# Reading an antibody interface on a DUF2173 family protein

The surface this antibody Fv covers on its target, a DUF2173 family protein, spans strands, a loop and neighboring helices. It offers aromatic rings, exposed backbone and a mixture of acidic and basic side chains.

Target sequence: MANLDKLLQIKGVFAAGEFSDDGKLVAYKGDITEEEAAMAAEMCAANNAMAKMQADGYTAFSGKEWTPLVGWALTGPKYSVCVVGNVGVFVKNDEVSFNEVFKALREEAGK

Starting design: VH: QITLKESGPTLVKPTQTLTLTCTFSGFSLDTGGRRTSWIRQPPGKALEWLASISRLDFEYYNPSLKSRLTVTKDTSKNQVVLTMTNMDPVDTATYYCARSFLNYLAYWGQGTLVTVSS VL: DIQMTQSPSSLSTSVGDRVTITCRASQDVRNMLAWYQQKPGKAPKLLIYDASKLQSGVASRFSGSGSGTDFTFTISSLQPEDVATYFCQQAFKTSLTFGQGTKLEIK

The two are predicted to dock like this:
Amino acid sequence: MANLDKLLQIKGVFAAGEFSDDGKLVAYKGDITEEEAAMAAEMCAANNAMAKMQADGYTAFSGKEWTPLVGWALTGPKYSVCVVGNVGVFVKNDEVSFNEVFKALREEAGK
Amino acid sequence: QITLKESGPTLVKPTQTLTLTCTFSGFSLDTGGRRTSWIRQPPGKALEWLASISRLDFEYYNPSLKSRLTVTKDTSKNQVVLTMTNMDPVDTATYYCARSFLNYLAYWGQGTLVTVSS
Amino acid sequence: DIQMTQSPSSLSTSVGDRVTITCRASQDVRNMLAWYQQKPGKAPKLLIYDASKLQSGVASRFSGSGSGTDFTFTISSLQPEDVATYFCQQAFKTSLTFGQGTKLEIK
Repeated sequence: MANLDKLLQIKGVFAAGEFSDDGKLVAYKGDITEEEAAMAAEMCAANNAMAKMQADGYTAFSGKEWTPLVGWALTGPKYSVCVVGNVGVFVKNDEVSFNEVFKALREEAGK
Repeated sequence: QITLKESGPTLVKPTQTLTLTCTFSGFSLDTGGRRTSWIRQPPGKALEWLASISRLDFEYYNPSLKSRLTVTKDTSKNQVVLTMTNMDPVDTATYYCARSFLNYLAYWGQGTLVTVSS
Repeated sequence: DIQMTQSPSSLSTSVGDRVTITCRASQDVRNMLAWYQQKPGKAPKLLIYDASKLQSGVASRFSGSGSGTDFTFTISSLQPEDVATYFCQQAFKTSLTFGQGTKLEIK
């Protein structure tokens, strides 16, 4: 189980969650509703599959190592979602260090 | 040390609007991804969550009471304000403010009893 | 809303005894459950969060277990200062709901 409490203490992170490989919500905390977290779990699991296809594709045509997939971010105007493995966070763009977030996500996902 | 204190009227007549203020010390409303929540407890009964407001001004309301509730905050005064319209004797309760830590109500004010009667 | 049902509603036992209180949620709340202690005229105090984690400053005789819909709160050896009402709370839905409480007394 990822330590969502630790992720929520990172500057700019306002919500954190863990989901199953098939997109079921395992746990969440922060400034989102359960319904939003459940929808995010489904969407993040689906995007993991699409991101893996992209990493495979980049590796195949470039000959450079893009696999295994580490993670991804989707960035809107004010907010972003960042995912590594089965752990994700929602962040406020103007408050966050994306490097700090991805470091923490890699630590939690590797557990 | 984190402390919270509720202030406002202790006696309200039916149909009046209740305004309660929660004042914080020991931290700023601008720190952390934490929520401030209002909870009430009728005498001898279970606790009932009313409303919450986050550092990012996300507002959350108990759906059964949403039309009667407004929660706001004043960061400069370290205050969170609850407004509840159209008070009724069944709303007689002790009203608490509480600060969430990791989605749980870790810090509570002392509570204020609000009696609604003619 | 998720309904939280506690058992028993009251309990009277002796200092040193093991106390067990249960809480049932009307739907799966994962491990997102807390236990509170409330003494008369006082605000609730958080004891256990995430079903089994002890809040800072809380005595080790308090413990919690369970997941999903069935949860248990235990006092391993009852002390005089533990006389209070205990209740559970789910944090899975944003609309937080609380158990009705278990009043604990000493014989």

All structures and binding outcomes here come from computation, not measurement. Binder residues are marked VH or VL, and unmarked residues belong to the target. Numbering runs sequentially along each chain rather than following an antibody scheme. Each step modifies, and is compared with, the working design, the best one so far.

## Step 1: VH Arg55→Val

Problem: VH Arg55, in CDR-H2, forms a salt bridge with Glu95. What happens with a small hydrophobic residue there?

Solution: The change is predicted to impair binding and is dropped. The variant cannot be placed reliably, but valine has no charge, so losing the salt bridge is a plausible cause.

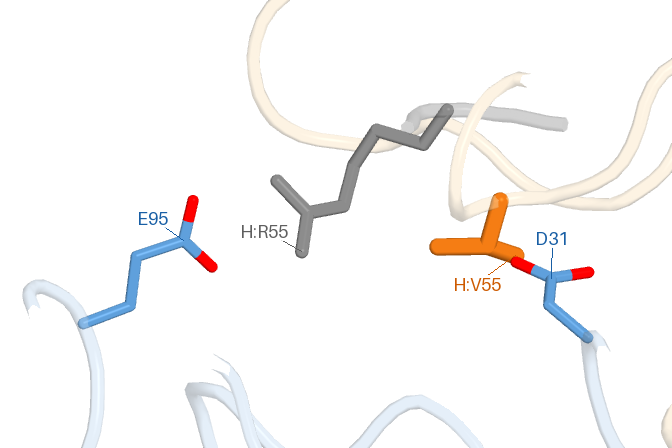
VH Arg55→Val is overlaid on the earlier pose near Asp31 and Glu95, with the old side chain gray, the new one orange and target residues blue. The close-ups each come from a single predicted structure, whose polar contacts are dashed; the text goes by what most predictions agree on, which may be fewer bonds.

## Step 2: VH Asn103→Glu / VL Met32→Trp / VL Asp50→His

Problem: VH Asn103 in CDR-H3 rests against Lys29 and hydrogen-bonds to the Gly30 backbone. VL Met32 in CDR-L1 touches Tyr28, while VL Asp50 in CDR-L2 pairs with Lys29 near the like-charged Asp5. How does replacing all three fare?

Solution: The combination is computed to be highly unfavorable and is discarded. No dependable pose emerges. Losing the Lys29 salt bridge may contribute, though no change is isolated.

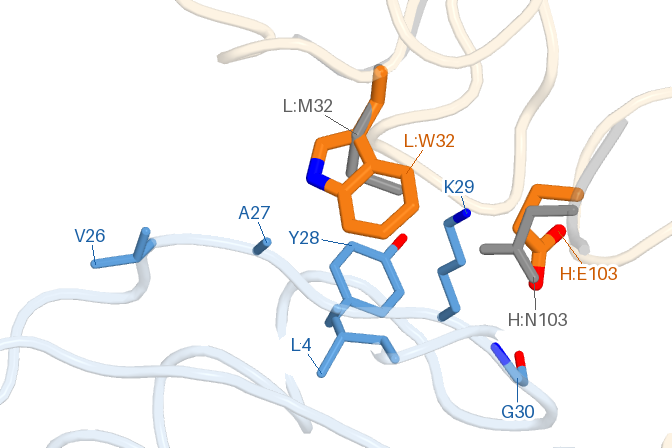
VL Met32→Trp and VH Asn103→Glu are overlaid on the earlier pose near Tyr28, Lys29 and Gly30.

## Step 3: VL Met32→Trp / VL Tyr49→Asn / VL Phe92→Arg

Problem: VL Met32 touches Tyr28, and framework VL Tyr49 grazes Asp5. VL Phe92 in CDR-L3 lies against Tyr28 and Glu34, its backbone hydrogen-bonding to Tyr28. What follows from this mix of bulk, polarity and charge?

Solution: Binding is predicted to be greatly impaired, so the starting design stays. The new contacts are uncertain, but packing around Tyr28 may be disturbed.

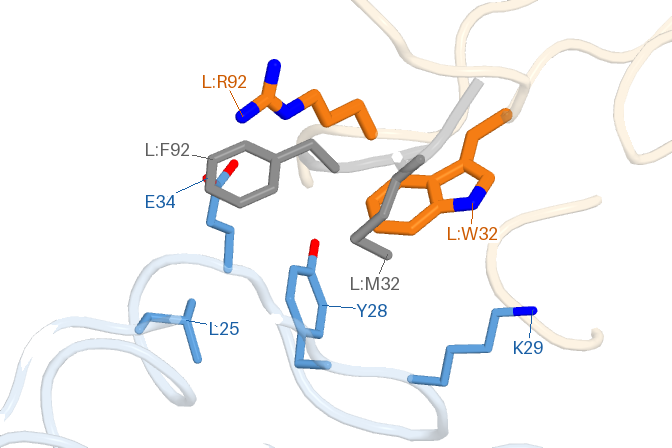
VL Phe92→Arg and VL Met32→Trp appear with Leu25, Tyr28, Lys29 and Glu34.

## Step 4: VH Leu56→Tyr / VL Met32→Tyr / VL Phe92→Tyr

Problem: VH Leu56 in CDR-H2 sits against Phe14 and Lys92, and both VL residues contact Tyr28. What do three tyrosines do?

Solution: They are computed to be very unfavorable and are set aside. Larger, more polar side chains may fit poorly, but there is no trustworthy pose to confirm this.

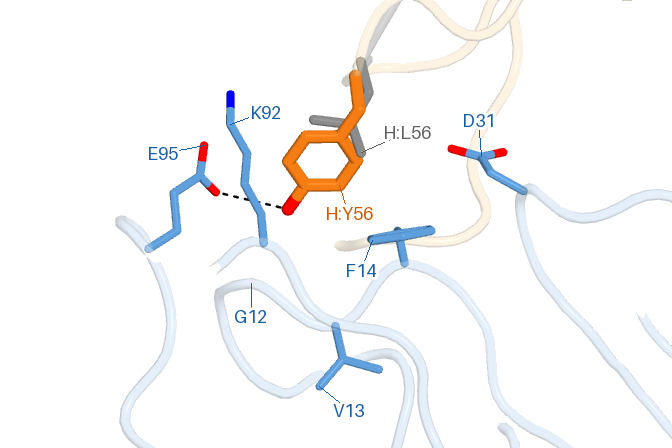
VH Leu56→Tyr appears with Phe14, Asp31, Lys92 and Glu95.

## Step 5: VL Arg30→Trp

Problem: VL Arg30 in CDR-L1 hydrogen-bonds to the Leu25 backbone. How does tryptophan compare?

Solution: This change alone is predicted to impair binding severely, and arginine stays. The geometry is unresolved, though a rigid indole may be unable to reach backbone that a flexible arginine can.

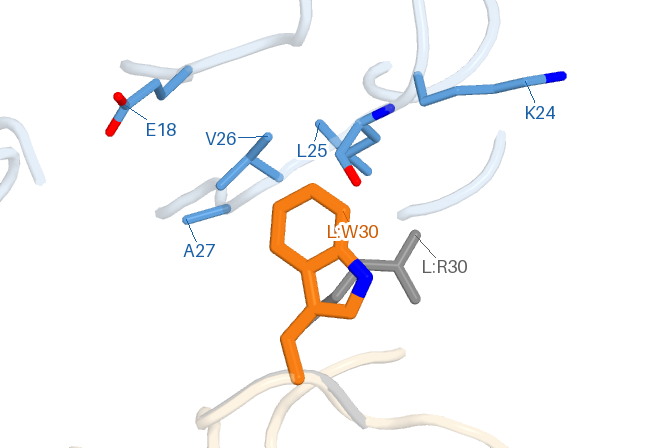
VL Arg30→Trp is overlaid on the earlier pose near Lys24, Leu25 and Val26.

## Step 6: VL Phe92→Leu

Problem: VL Phe92 lies against Tyr28 and Glu34. What if it stays hydrophobic but loses its ring?

Solution: The computed effect is strongly unfavorable, and the change is dropped. With no reliable structure, we can only infer that the starting interface depends on the ring's broad packing surface.

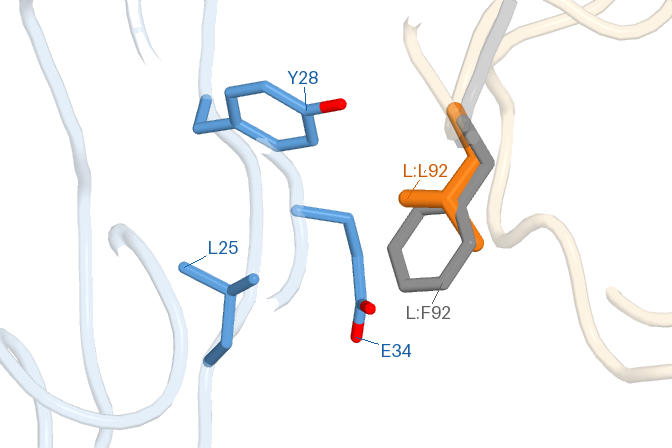
VL Phe92→Leu is overlaid on the earlier pose near Leu25, Tyr28 and Glu34.

## Step 7: VH Leu56→Trp / VH Phe101→Tyr / VL Phe92→Val

Problem: VH Leu56 touches Phe14 and Lys92, VH Phe101 in CDR-H3 has no consistent target partner, and VL Phe92 meets Tyr28 and Glu34. What comes of enlarging the first two and shrinking the third?

Solution: Together they are predicted to impair binding sharply, and none is kept. Crowding near Phe14 or lost packing at Tyr28 could be responsible, but the pose is too uncertain to tell.

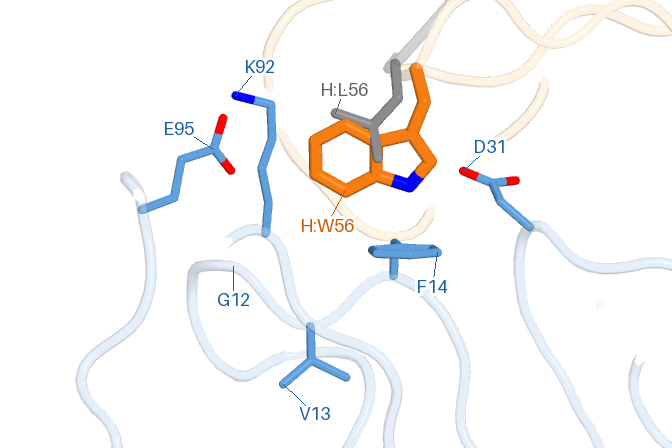
VH Leu56→Trp is overlaid on the earlier pose near Phe14, Asp31 and Lys92.

## Step 8: VH Leu102→His / VL Met32→Trp / VL Phe92→Tyr

Problem: VH Leu102 in CDR-H3 contacts Asp5, and the VL pair contacts Tyr28. How are these new rings received?

Solution: The set is computed to be highly unfavorable and is discarded, with no clear pose to explain why. Every variant with an aromatic residue at VL 32 has fared badly, but always alongside other changes.

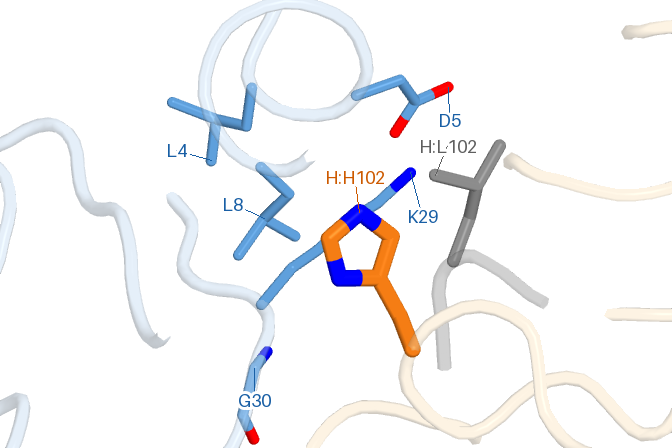
VH Leu102→His is overlaid on the earlier pose near Asp5, Leu8 and Gly30.

## Step 9: VH Ser54→His

Problem: VH Ser54 in CDR-H2 hydrogen-bonds to Asp31. What does a larger hydrogen-bonding residue do?

Solution: Histidine is predicted to impair binding greatly, so serine remains. The ring may not fit where a hydroxyl does, although its position cannot be modelled with confidence.

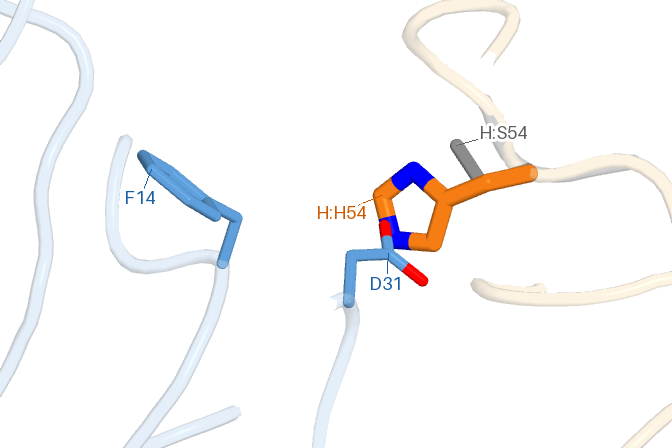
VH Ser54→His is overlaid on the earlier pose near Phe14 and Asp31.

## Step 10: VH Leu56→Lys

Problem: VH Leu56 touches Phe14 and Lys92, with Glu95 nearby. How does a positive charge fare here?

Solution: It is computed to be very unfavorable and is rejected. No settled pose is available, but repulsion from Lys92 and poorer hydrophobic packing are both plausible.

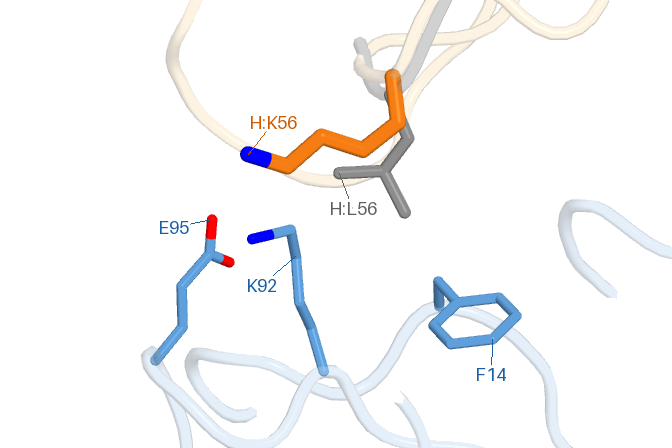
VH Leu56→Lys is overlaid on the earlier pose near Phe14, Lys92 and Glu95.

## Step 11: VH Gly32→Asp

Problem: VH Gly32 in CDR-H1 makes no lasting contact with the target. What happens when it gains an acidic side chain?

Solution: The change is predicted to improve binding greatly and enters the working design. VH Asp32 forms a salt bridge with Lys92, and the pose shifts. The VH Asp30 backbone now hydrogen-bonds to Lys78, and VH Ser54 switches from Asp31 to Glu36. VH Arg35 gives up its bond to the Gly30 backbone and its salt bridge with Asp31, instead bonding to Asp31 through its own backbone.

The new charge pair probably anchors a better arrangement, so the benefit may extend well beyond the changed residue.

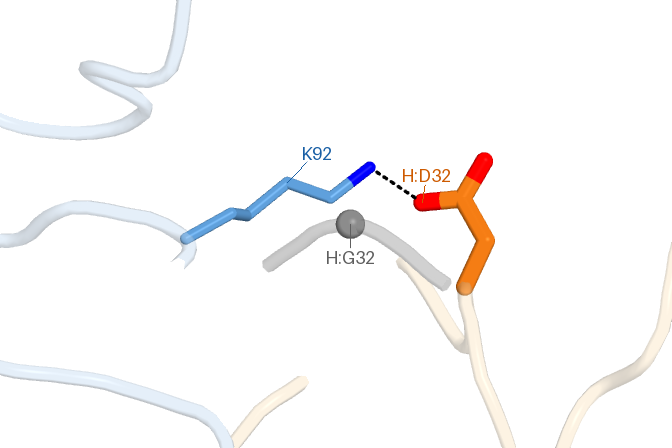
VH Gly32→Asp appears with Lys92, the old binder overlaid on the new pose.

## Step 12: VH Asn103→Tyr / VL Lys93→His / VL Thr94→Val

Problem: VH Asn103 bonds to the Gly30 backbone. In CDR-L3, VL Lys93 forms a salt bridge with Glu34, while VL Thr94 touches Thr33 and hydrogen-bonds to Glu35 and the Glu34 backbone. What do less polar replacements bring?

Solution: They are computed to be unfavorable, and the working design stands. VH Tyr103 keeps the Gly30 bond and adds packing against Tyr28 and Lys29, and VH Asp30 gains a salt bridge with Lys78. However, VL His93 only brushes Glu34, VL Val94 retains just the Thr33 contact, and VH Leu102 and VL Met32 lose their packing. The losses probably outweigh the gains.

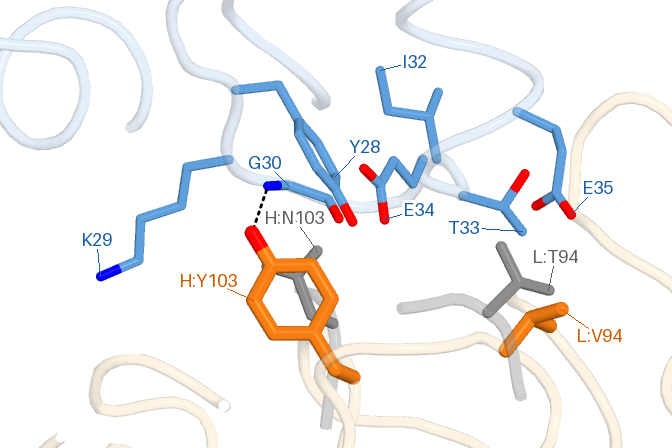
VH Asn103→Tyr and VL Thr94→Val appear with Tyr28, Gly30, Thr33, Glu34 and Glu35.

## Step 13: VH Asp30→Glu / VH Leu102→Gln / VL Asn31→Asp

Problem: VH Asp30 in CDR-H1 bonds through its backbone to Lys78, VH Leu102 rests against Leu8 and Gly30, and VL Asn31 in CDR-L1 scarcely reaches Lys29. What do a longer acid, an amide and a new charge do?

Solution: Binding is predicted to improve, and all three are carried forward. VL Asp31 forms a salt bridge with Lys29, VH Glu30 keeps the Lys78 bond, and VH Gln102 touches Gly30 but no longer Leu8. VH Asn103 gains a hydrogen bond to the Ile32 backbone. The salt bridge is an attractive explanation, but its contribution is not isolated.

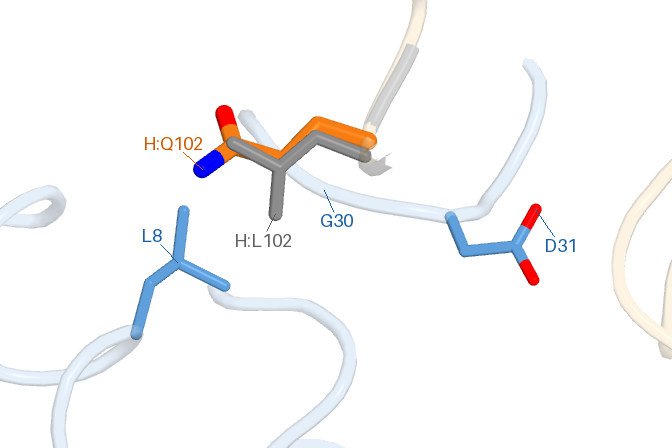
VH Leu102→Gln appears with Leu8, Gly30 and Asp31 of the target.

## Step 14: VL Phe92→Leu

Problem: VL Phe92 now lies against Tyr28 and bonds to it through its own backbone. How does leucine fare in this setting?

Solution: The change is computed to be roughly neutral, and phenylalanine stays. VL Leu92 keeps the backbone bond but loses the packing, while VL Arg30 gains a hydrogen bond to the Val26 backbone. The contrast with step 6 suggests that the ring matters less once the interface has support elsewhere.

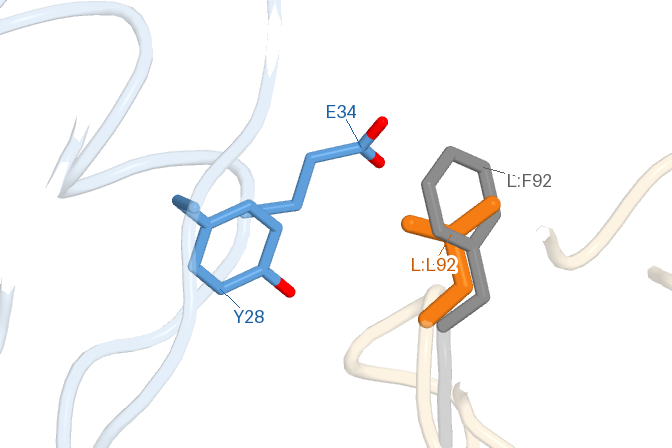
VL Phe92→Leu appears with Tyr28 and Glu34.

## Step 15: VH Arg35→Lys / VH Asn103→Leu / VL Thr94→Arg

Problem: VH Arg35 in CDR-H1 bonds to Asp31 and the Ile32 backbone, and VH Asn103 to the backbone of Gly30 and Ile32. VL Thr94 touches Thr33 and bonds to Glu35. What results from a shorter base, a hydrophobic residue and an added positive charge?

Solution: The trio is predicted to impair binding severely and is dropped. VL Arg94 forms a salt bridge with Glu35, but VH Lys35 loses the Ile32 bond and VH Leu103 only skims the target. The added charge pair apparently cannot make up for lost hydrogen bonds to the loop's backbone.

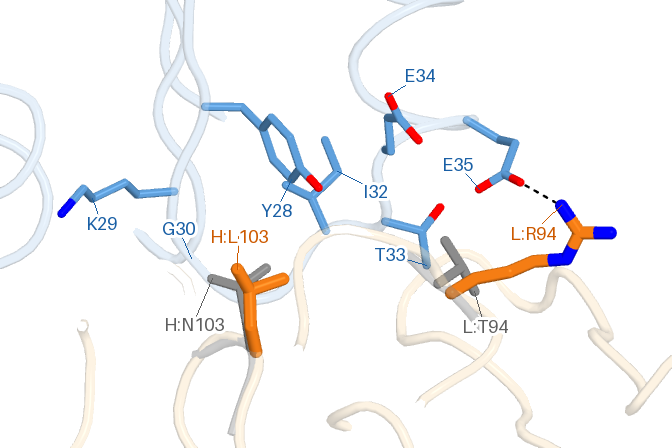
VH Asn103→Leu and VL Thr94→Arg appear with Gly30, Ile32, Thr33 and Glu35.

## What this target wants from a binder

The best design carries VH Asp30→Glu / VH Gly32→Asp / VH Leu102→Gln / VL Asn31→Asp. It is predicted to bind far better than the start, with a confidently modelled interface.

Final design: VH: QITLKESGPTLVKPTQTLTLTCTFSGFSLETDGRRTSWIRQPPGKALEWLASISRLDFEYYNPSLKSRLTVTKDTSKNQVVLTMTNMDPVDTATYYCARSFQNYLAYWGQGTLVTVSS VL: DIQMTQSPSSLSTSVGDRVTITCRASQDVRDMLAWYQQKPGKAPKLLIYDASKLQSGVASRFSGSGSGTDFTFTISSLQPEDVATYFCQQAFKTSLTFGQGTKLEIK

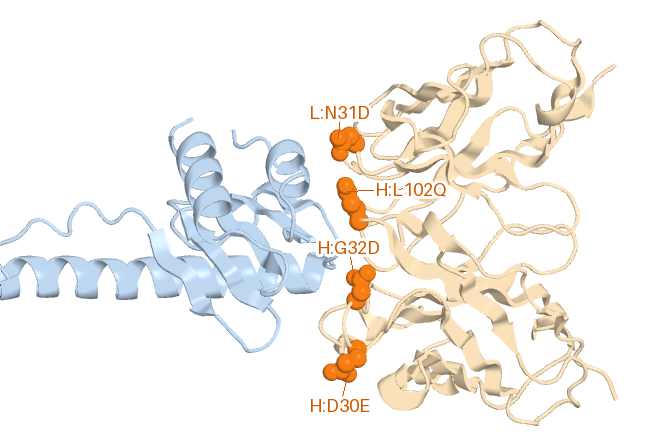
The whole final complex shows the target in pale blue and the binder in pale orange, with side chains that differ from the start as orange spheres.

The predictions favor acids facing the target's lysines, most clearly VH Asp32 at Lys92, and also VL Asp31 and VL Asp50 at Lys29. Conversely, VL Lys53 and VL Lys93 meet the acidic Asp5 and Glu34.

They also favor hydrogen-bonding side chains along the stretch from Gly30 to Glu36. VH Arg35 and VH Asn103 hold the loop's backbone, small hydroxyl residues at VH 54 and VL 94 meet Glu36 and Glu35, and VH Tyr60 reaches Thr33 and Glu36. Around these, VH Arg55 pairs with the target's Asp31 while lying against Phe14 and Tyr79. Hydrophobic packing comes from VH Leu56 at Tyr79, VH Phe58 at Met39, and VL Met32 and VL Phe92 at Tyr28.

In the starting design, the predictions disfavor histidine at VH 54, valine at VH 55, lysine at VH 56, tryptophan at VL 30 and combinations that add aromatic bulk. Leucine at VL 92 is tolerated only in the improved design. Even there, the predictions favor keeping the polar network from Gly30 to Glu35 over trading it for extra packing or a new charge pair.